# Designing a minibinder for a DUF4143 protein

The surface in question belongs to a DUF4143 domain-containing protein from Methanospirillum. It is largely helical, with aromatic and aliphatic side chains bordered by charged ones, and a three-helix minibinder of 81 residues lies across it.

Target sequence: MIRYLSYLEDAFLLFSVSHYDTSIKRQIQKAKKLYCIDHGMMQAVSFRFSNDTRRIYENIAYIALLRQGNEIYYWQDEKGHEVDFVIKARDVPIRLIQVSVDISDPITREREKNGLLSAMNNFGLHEGLVITTDKFDEENFSGRKITYLPLWFWLLTGELHELNSINS

Starting binder: MSEKEKKALELMDKIKQFAEDLLDDKENNDEKHNKTFDELKEEFIELAKDRLPPELAANYFFTVAVIAVAEEEERRERENQ

Co-folded model of the target and the binder:
Amino acid sequence: MIRYLSYLEDAFLLFSVSHYDTSIKRQIQKAKKLYCIDHGMMQAVSFRFSNDTRRIYENIAYIALLRQGNEIYYWQDEKGHEVDFVIKARDVPIRLIQVSVDISDPITREREKNGLLSAMNNFGLHEGLVITTDKFDEENFSGRKITYLPLWFWLLTGELHELNSINS
Amino acid sequence: MSEKEKKALELMDKIKQFAEDLLDDKENNDEKHNKTFDELKEEFIELAKDRLPPELAANYFFTVAVIAVAEEEERRERENQ
């Protein structure tokens, strides 16, 4: 309960910074300048917005998982590998979910993959999910699978099982 | 594909179309854009209702819309080179 309220408060706090305007077009354009940034200064401001986006995505995923009746844990090993969500529910296997804002960067993608692979080994699991901003992808590693889904798609369609059913 | 997956993909196509229409509008027809935005927002809230409270879904929908506009703008800039 306390953790759910904290995640919910953080999500609303981050969104409440938006500048109000009666024109949705002007409101979107103002928010876009904060998000997408002048290309000449993109790295400094994009870094700040990307950090807020990751926190928003994590909080949204956490709330959605709680509303489905899951027990949610964080995992980290001694080498610093980590997975955002270890999901327990009655009568189903443990599931692993990582949130990654940008997987187009090879260094970031490798780090997220290694964290999931380490957790899979630790829990004896064969599947993991990465929630992204906009990418659909799948990677297979000798009996282990990592699925990449955009947050909006995962939220609107439900659990990973529906996507696997389509692919089978 | 499941019914939910079909609806989600169709809604995203509508959001992308909204972004295109927003960028094409030279006359700033705020009533049309506000109405379209509100309609898409309500559809997003309904599809997400089992997972997110409506206020949070509405706030996240705004983020989705901002990203869609930004991505369309980037696409247009690349094609103009």

Every structure and every change in binding described here is computed, not measured. Each design mutates the running best, initially the starting binder, and is compared with it.

## The Leu156 patch and the neighbouring helices

What does Met1Ala/Ala8Asn/Phe18Leu/Arg51Met do? Met1 grazes target Ile166, while Ala8 and Phe18 rest on target Leu156 and Ile28. The loop residue Arg51 hydrogen-bonds to target Arg67 and Trp154.

Prediction: Binding is weaker, and the model cannot place the binder reliably. Methionine cannot make arginine's side-chain hydrogen bond, and asparagine is polar for a site beside leucine, so either may contribute.

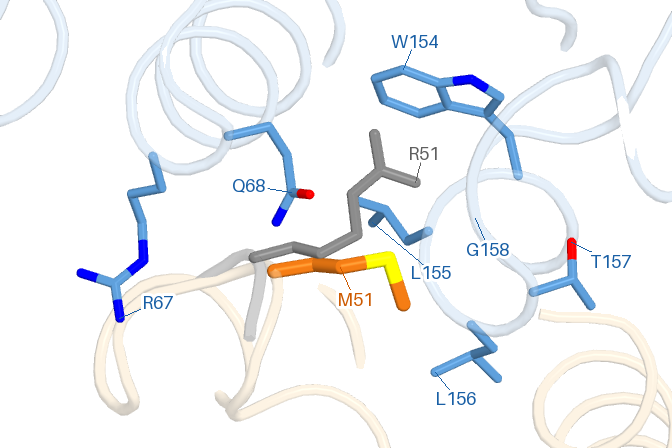
Arg51Met near target Arg67, Trp154 and Leu155, with the old side chain gray, the new one orange and target residues blue. Throughout, dashed lines are the polar contacts of just the one model drawn; some don't hold up in repeat predictions, and the text doesn't count them.

How does Lys4Arg/Ala48Gln/Tyr60Leu/Phe62Gln fare? Lys4 and Ala48 brush target Leu156. In helix 3, Tyr60 sits among target Phe15, Tyr57, Ile60, Leu151, Trp152 and Leu155, hydrogen-bonding to the Trp152 backbone, while Phe62 covers target Ile24 and Ile28.

Prediction: The set is deleterious, with no trustworthy structure for the complex. Removing two well-packed rings and the tyrosine hydroxyl is a plausible cause.

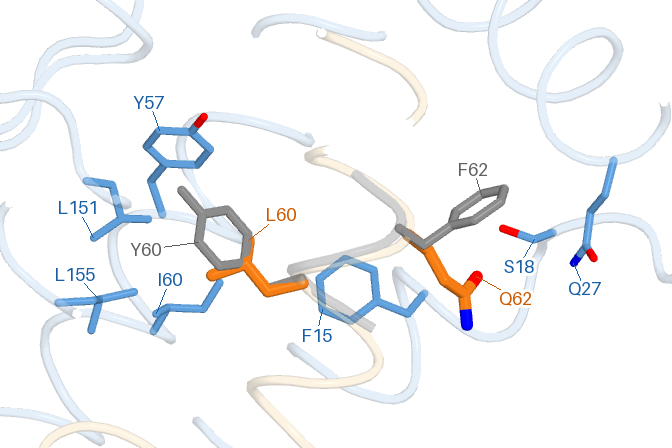
Tyr60Leu and Phe62Gln near target Phe15, Gln27, Tyr57 and Leu155.

What comes of Phe18Tyr/Leu56Met/Thr63Ile/Glu73Leu? Phe18 meets target Ile28, Leu56 contacts target Phe12, Phe15 and Ile63, Thr63 skims target Phe15, and Glu73 forms a salt bridge with target Lys32.

Prediction: Binding is much stronger, and this becomes the running best. Met56 reaches target Leu8, Ile60 and Ile63, and the binder's new Ile63 meets target Tyr35 and Ile56. Tyr18 makes only light contact, and Leu73 lies against target Lys32 without the salt bridge. Better nonpolar packing along helix 3 probably helps, though no mutation is tested alone.

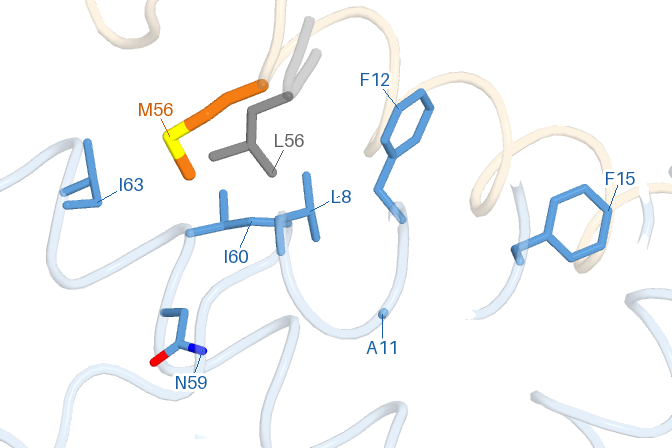
Leu56Met among target Leu8, Phe12, Phe15, Ile60 and Ile63.

What about Met1Thr/Phe44Leu/Asp50Glu/Glu74Leu? Met1 has no stable partner, Phe44 leans on target Leu156, Asp50 grazes target Arg67, and Glu74 lies against target Ser46 and Phe47.

Prediction: The design binds far more weakly, and its placement is uncertain. Losing the Phe44 ring might loosen both the binder's fold and its contact with target Leu156.

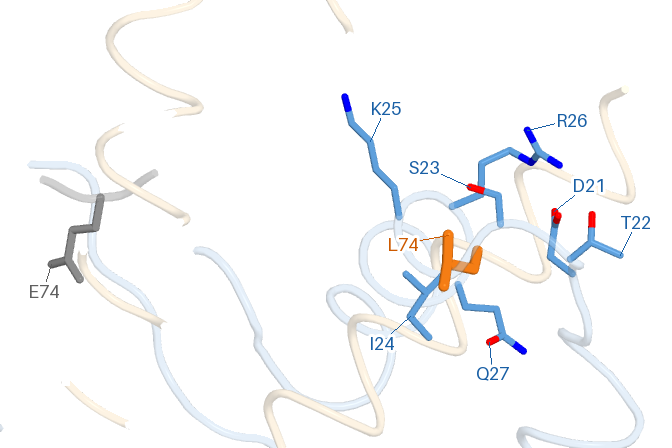
Glu74Leu, shown with target residues Asp21 to Gln27.

## The rim and helix 3

What happens with Leu22Gln/Ile67Glu? Leu22 touches target Lys25 and hydrogen-bonds to it through the backbone, while Ile67 contacts target Phe49 and Thr133.

Prediction: The pair is beneficial and is carried forward. The binder shifts, neither new residue keeps a steady contact, and its Asp25, Asn28 and Asp30 lose hydrogen bonds to target Lys25 and Ser23. These losses do not explain the gain, but suggest that this polar rim is dispensable.

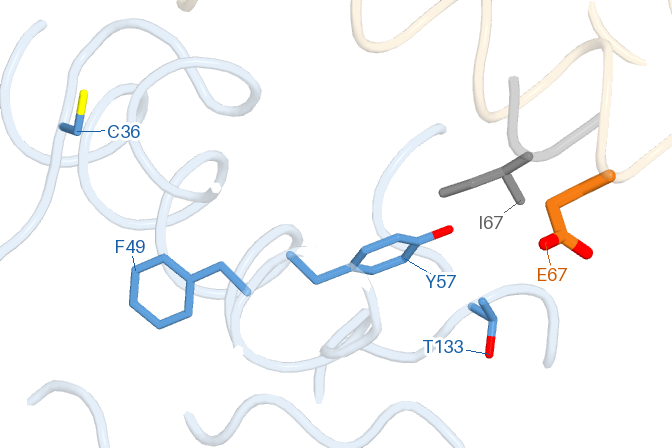
Ile67Glu near target Cys36, Phe49, Tyr57 and Thr133.

Where does Ala48Glu/Ile63Glu lead? Ala48 lightly touches target Leu156, and the binder's Ile63 now rests on target His39.

Prediction: Binding is much weaker, with no dependable arrangement of the two proteins. Both mutations bring charge toward largely nonpolar surface, where shedding water is probably costly.

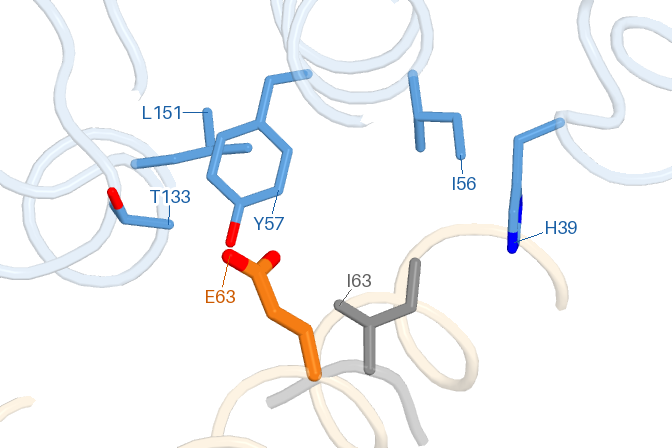
Ile63Glu near target His39, Ile56 and Tyr57.

## Around Trp152 and Leu155

What is the effect of Ala8Phe/Phe44Met/Ala48Ile? Ala8 and Phe44 both sit against target Leu156, which Ala48 only brushes.

Prediction: The combination is strongly deleterious. Phe8 adds contact with target Trp152, but Met44 loses its hold and Ile48 stays peripheral. The binder's Leu9 and Met12 come away from target Phe153 and Trp152, so extra bulk at position 8 may be displacing helix 1.

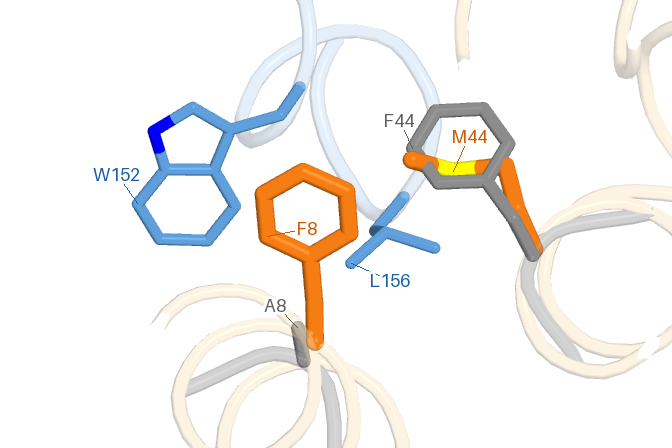
Ala8Phe and Phe44Met beside target Trp152 and Leu156.

How does Leu9Phe/Ala48Ile/Tyr60Trp compare? Leu9 lies on target Trp152 and Phe153, Ala48 is just within reach of target Leu156, and Tyr60 fills its pocket, bonded to the target Trp152 backbone.

Prediction: This design binds far more weakly, and no reliable complex emerges. Tryptophan is larger than tyrosine and lacks its hydroxyl, making position 60 a suspect, although the three effects cannot be separated.

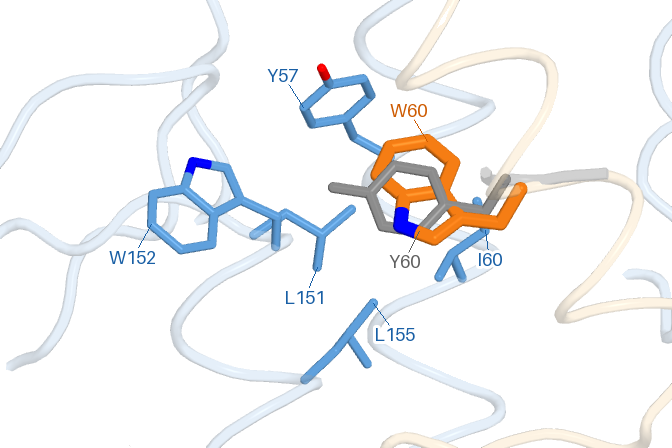
Tyr60Trp among target Tyr57, Ile60, Leu151, Trp152 and Leu155.

What does Met12His/Met56Tyr change? Met12 rests on target Trp152, and Met56 on target Ile60 and Ile63.

Prediction: Binding is weaker. His12 hydrogen-bonds to target Trp152 and Tyr56 to target Asn59, but position 56 loses contact with target Ile60. The new bonds apparently do not repay the loss of flexible, nonpolar packing.

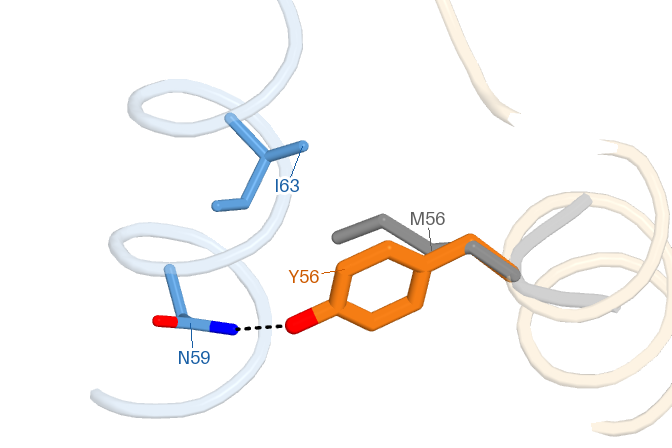
Met56Tyr beside target Asn59 and Ile63.

What follows from Glu5Trp/Phe44Ile/Arg51Lys/Asn59Ile? Glu5 touches target Phe153 and Thr157, Phe44 target Leu156, and Asn59 target His39. Arg51 stretches across target Ala64, Gln68, Leu155 and Gly158 and hydrogen-bonds to the target Trp154 backbone.

Prediction: The mutations are highly deleterious, leaving the binding geometry unresolved. Lysine keeps the charge but lacks arginine's flat, hydrogen-bonding head group, which is one possible cause among four.

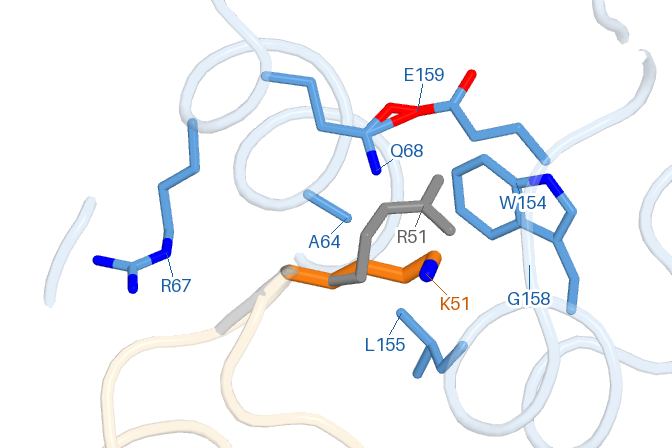
Arg51Lys near target Ala64, Gln68, Trp154 and Gly158.

## The loop before helix 3

What results from Leu11Phe/Leu47Phe/Leu52Glu? Leu11 and Leu47 graze target Leu156, while Leu52 nestles among target Ile60, Ile63, Ala64 and Leu155.

Prediction: Binding is far weaker. Phe11 remains marginal and Phe47 gains contact with target Leu156. Glu52 hydrogen-bonds to the target Ala64 backbone but leaves target Ile63, and the binder's Arg51 loses its bond to target Arg67. Burying a carboxylate in this greasy hollow is the likeliest cost.

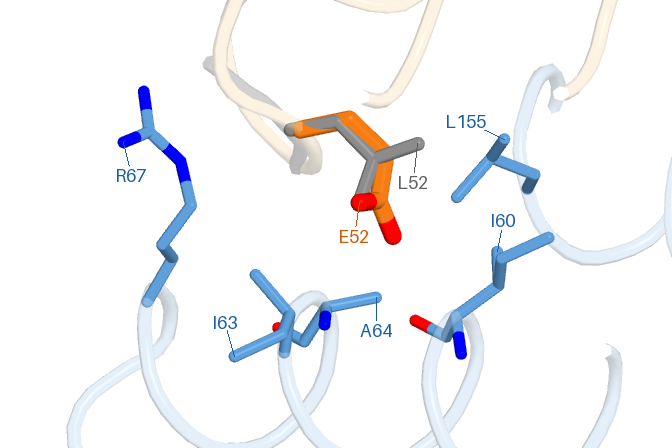
Leu52Glu among target Ile60, Ile63, Ala64 and Leu155.

And Arg51Ile/Leu52Ala/Glu71Tyr? Arg51 bonds to target Trp154 and Arg67, Leu52 occupies the hollow beside target Ile60, and Glu71 sits near the like-charged target Asp134.

Prediction: The design binds much more weakly. Ile51 keeps the backbone bond to target Arg67 but loses the one to Trp154, Ala52 only skims target Arg67, and Tyr71 finds no partner. Emptying the hollow probably outweighs any relief from charge repulsion.

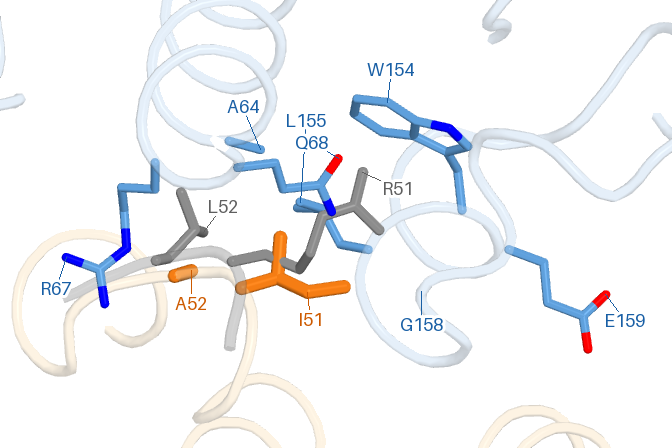
Arg51Ile and Leu52Ala near target Ala64, Arg67, Trp154 and Leu155.

## Helix 1 and the surrounding contacts

How does Glu5Arg/Ala8Met turn out? Glu5 lies against target Phe153 and Thr157, and Ala8 against target Leu156.

Prediction: The pair is strongly deleterious. Met8 spreads onto target Trp152 and Phe153, but Arg5 retains only target Thr157, and the binder's Arg51 loses its bond to target Trp154. As with phenylalanine, a larger residue at position 8 may disturb the nearby fit.

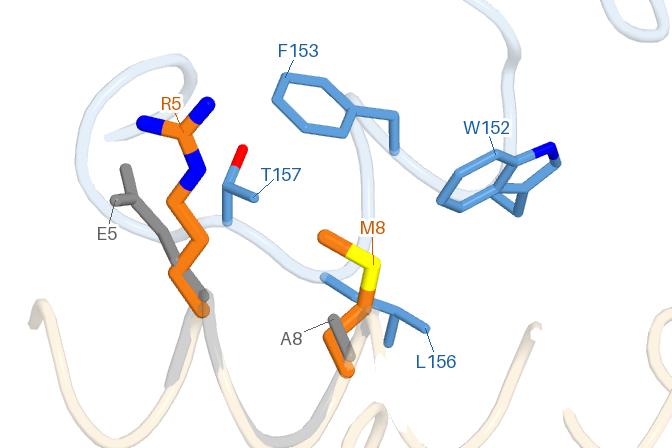
Ala8Met and Glu5Arg beside target Trp152, Phe153, Leu156 and Thr157.

What does Leu9Phe/Phe37Tyr/Lys49Gly bring? Leu9 contacts target Trp152 and Phe153, Phe37 has no lasting partner, and Lys49 brushes target Arg67.

Prediction: This design binds more tightly and becomes the running best. Phe9 adds target Phe136 to its partners, while Tyr37 and Gly49 stay clear of the target. The binder shifts: its Asp50 takes over the backbone bond to target Arg67, and its Arg51 switches from the target Trp154 backbone to that of Leu155. A fuller aromatic cluster may explain the gain, in which case the earlier loss with Leu9Phe came from its companion mutations.

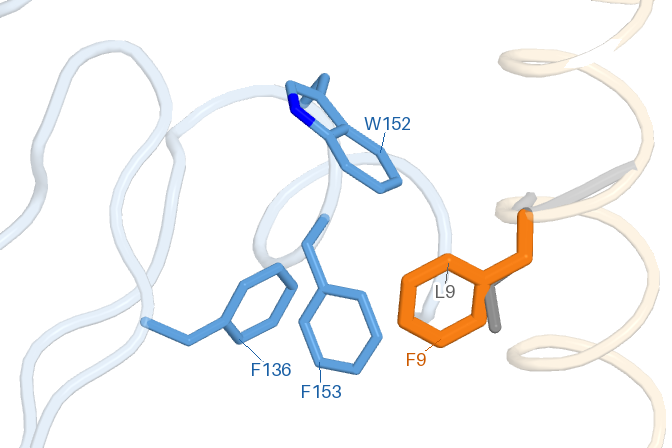
Leu9Phe beside target Phe136, Trp152 and Phe153.

How is binding affected by Tyr18Gly/Gln22Thr/Leu52Trp/Asn59Met? Tyr18 and Gln22 have no steady target contacts, Leu52 sits in its hollow, and Asn59 grazes target Phe12.

Prediction: Binding is much weaker. Met59 settles on target Phe12 and Thr22 brushes target Met1, but the binder moves, Trp52 misses target Ile63, and the binder's Met56 loses target Ile60. Tryptophan may be too large for the hollow, and Gly18 could destabilize helix 1.

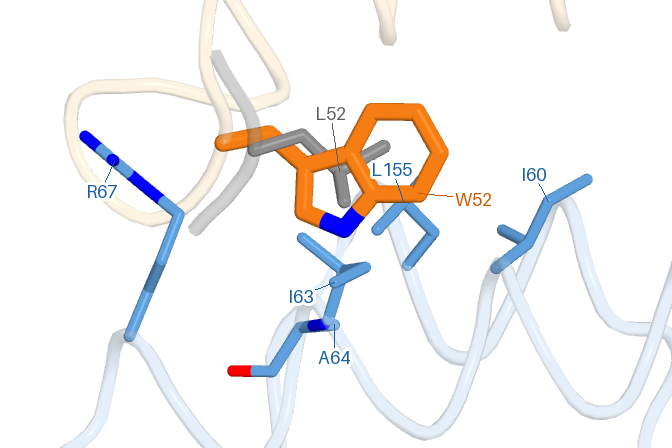
Leu52Trp among target Ile60, Ile63, Ala64 and Leu155.

What is the outcome of Asn29Asp/Glu71Asp/Glu74Asp? None of the three original residues touches the target consistently.

Prediction: The set is neutral and is not kept. In a shifted pose, Asp71 forms a salt bridge with target Arg48 but also nears target Asp134, and polar links to target Lys25 and Arg26 appear. Such exposed interactions probably add little in competition with water.

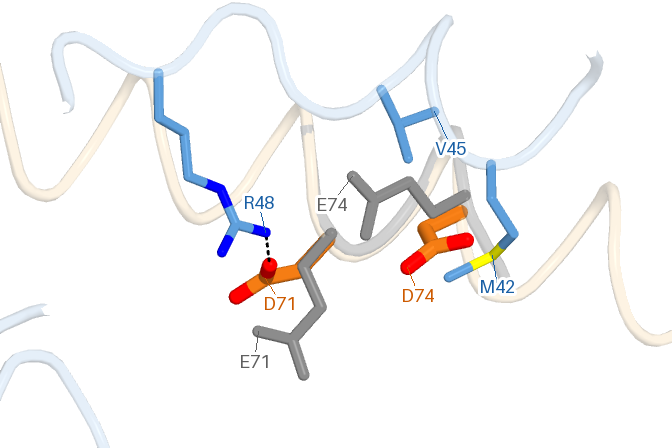
Glu71Asp and Glu74Asp, shown with target Met42, Val45 and Arg48.

What happens with Phe9Trp/Pro53Tyr/Tyr60Ile? Phe9 meets target Phe136, Trp152 and Phe153, Pro53 rests on target Arg67, and Tyr60 holds its pocket and its bond to target Trp152.

Prediction: The design binds far more weakly and cannot be positioned with confidence. Isoleucine supplies neither tyrosine's ring nor its hydroxyl, though crowding at position 9 or a looser loop may also matter.

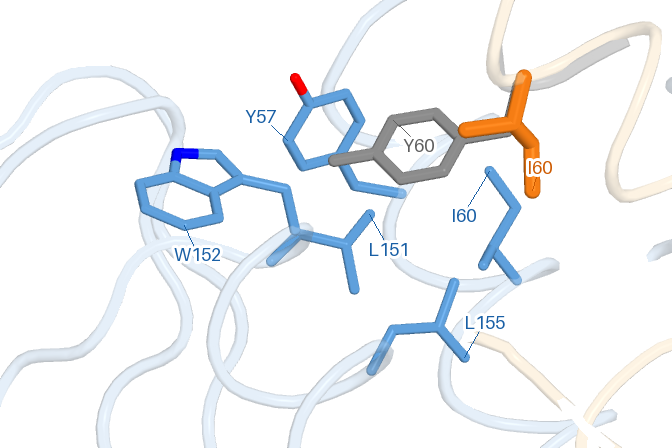
Tyr60Ile among target Tyr57, Ile60, Leu151, Trp152 and Leu155.

## What the target wants

The best design overall combines Phe18Tyr/Leu56Met/Thr63Ile/Glu73Leu, Leu22Gln/Ile67Glu and Leu9Phe/Phe37Tyr/Lys49Gly. Its interface is modelled with confidence, and it is predicted to bind much more tightly than the starting binder.

Final binder: MSEKEKKAFELMDKIKQYAEDQLDDKENNDEKHNKTYDELKEEFIELAGDRLPPEMAANYFFIVAVEAVAEELERRERENQ

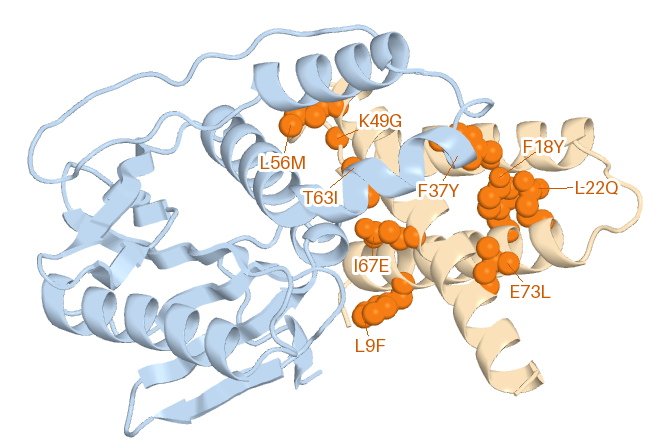
The final complex, with the target pale blue, the binder pale orange and side chains that differ from the start as orange spheres.

The predictions favor close nonpolar packing on two adjoining target patches, Ile60 to Ala64 and Leu151 to Leu156. Binder Tyr60 bridges them, its ring packed and its hydroxyl suited to bonding with the target Trp152 backbone. Leucine at binder position 52 and methionine at 56 fit the first patch, with Arg51 bonding to the target backbone nearby. The second suits a small Ala8, aromatic Phe9 and Phe44, and flexible Met12. Binder Phe62 and Ile63 add nonpolar contact with target Phe49.

Because mutations always come in groups, these preferences are inferences. The predictions argue against replacing binder Tyr60, Arg51, Leu52 or Phe44, enlarging Ala8 or Ala48, burying charge, and trading central packing for extra hydrogen bonds or salt bridges.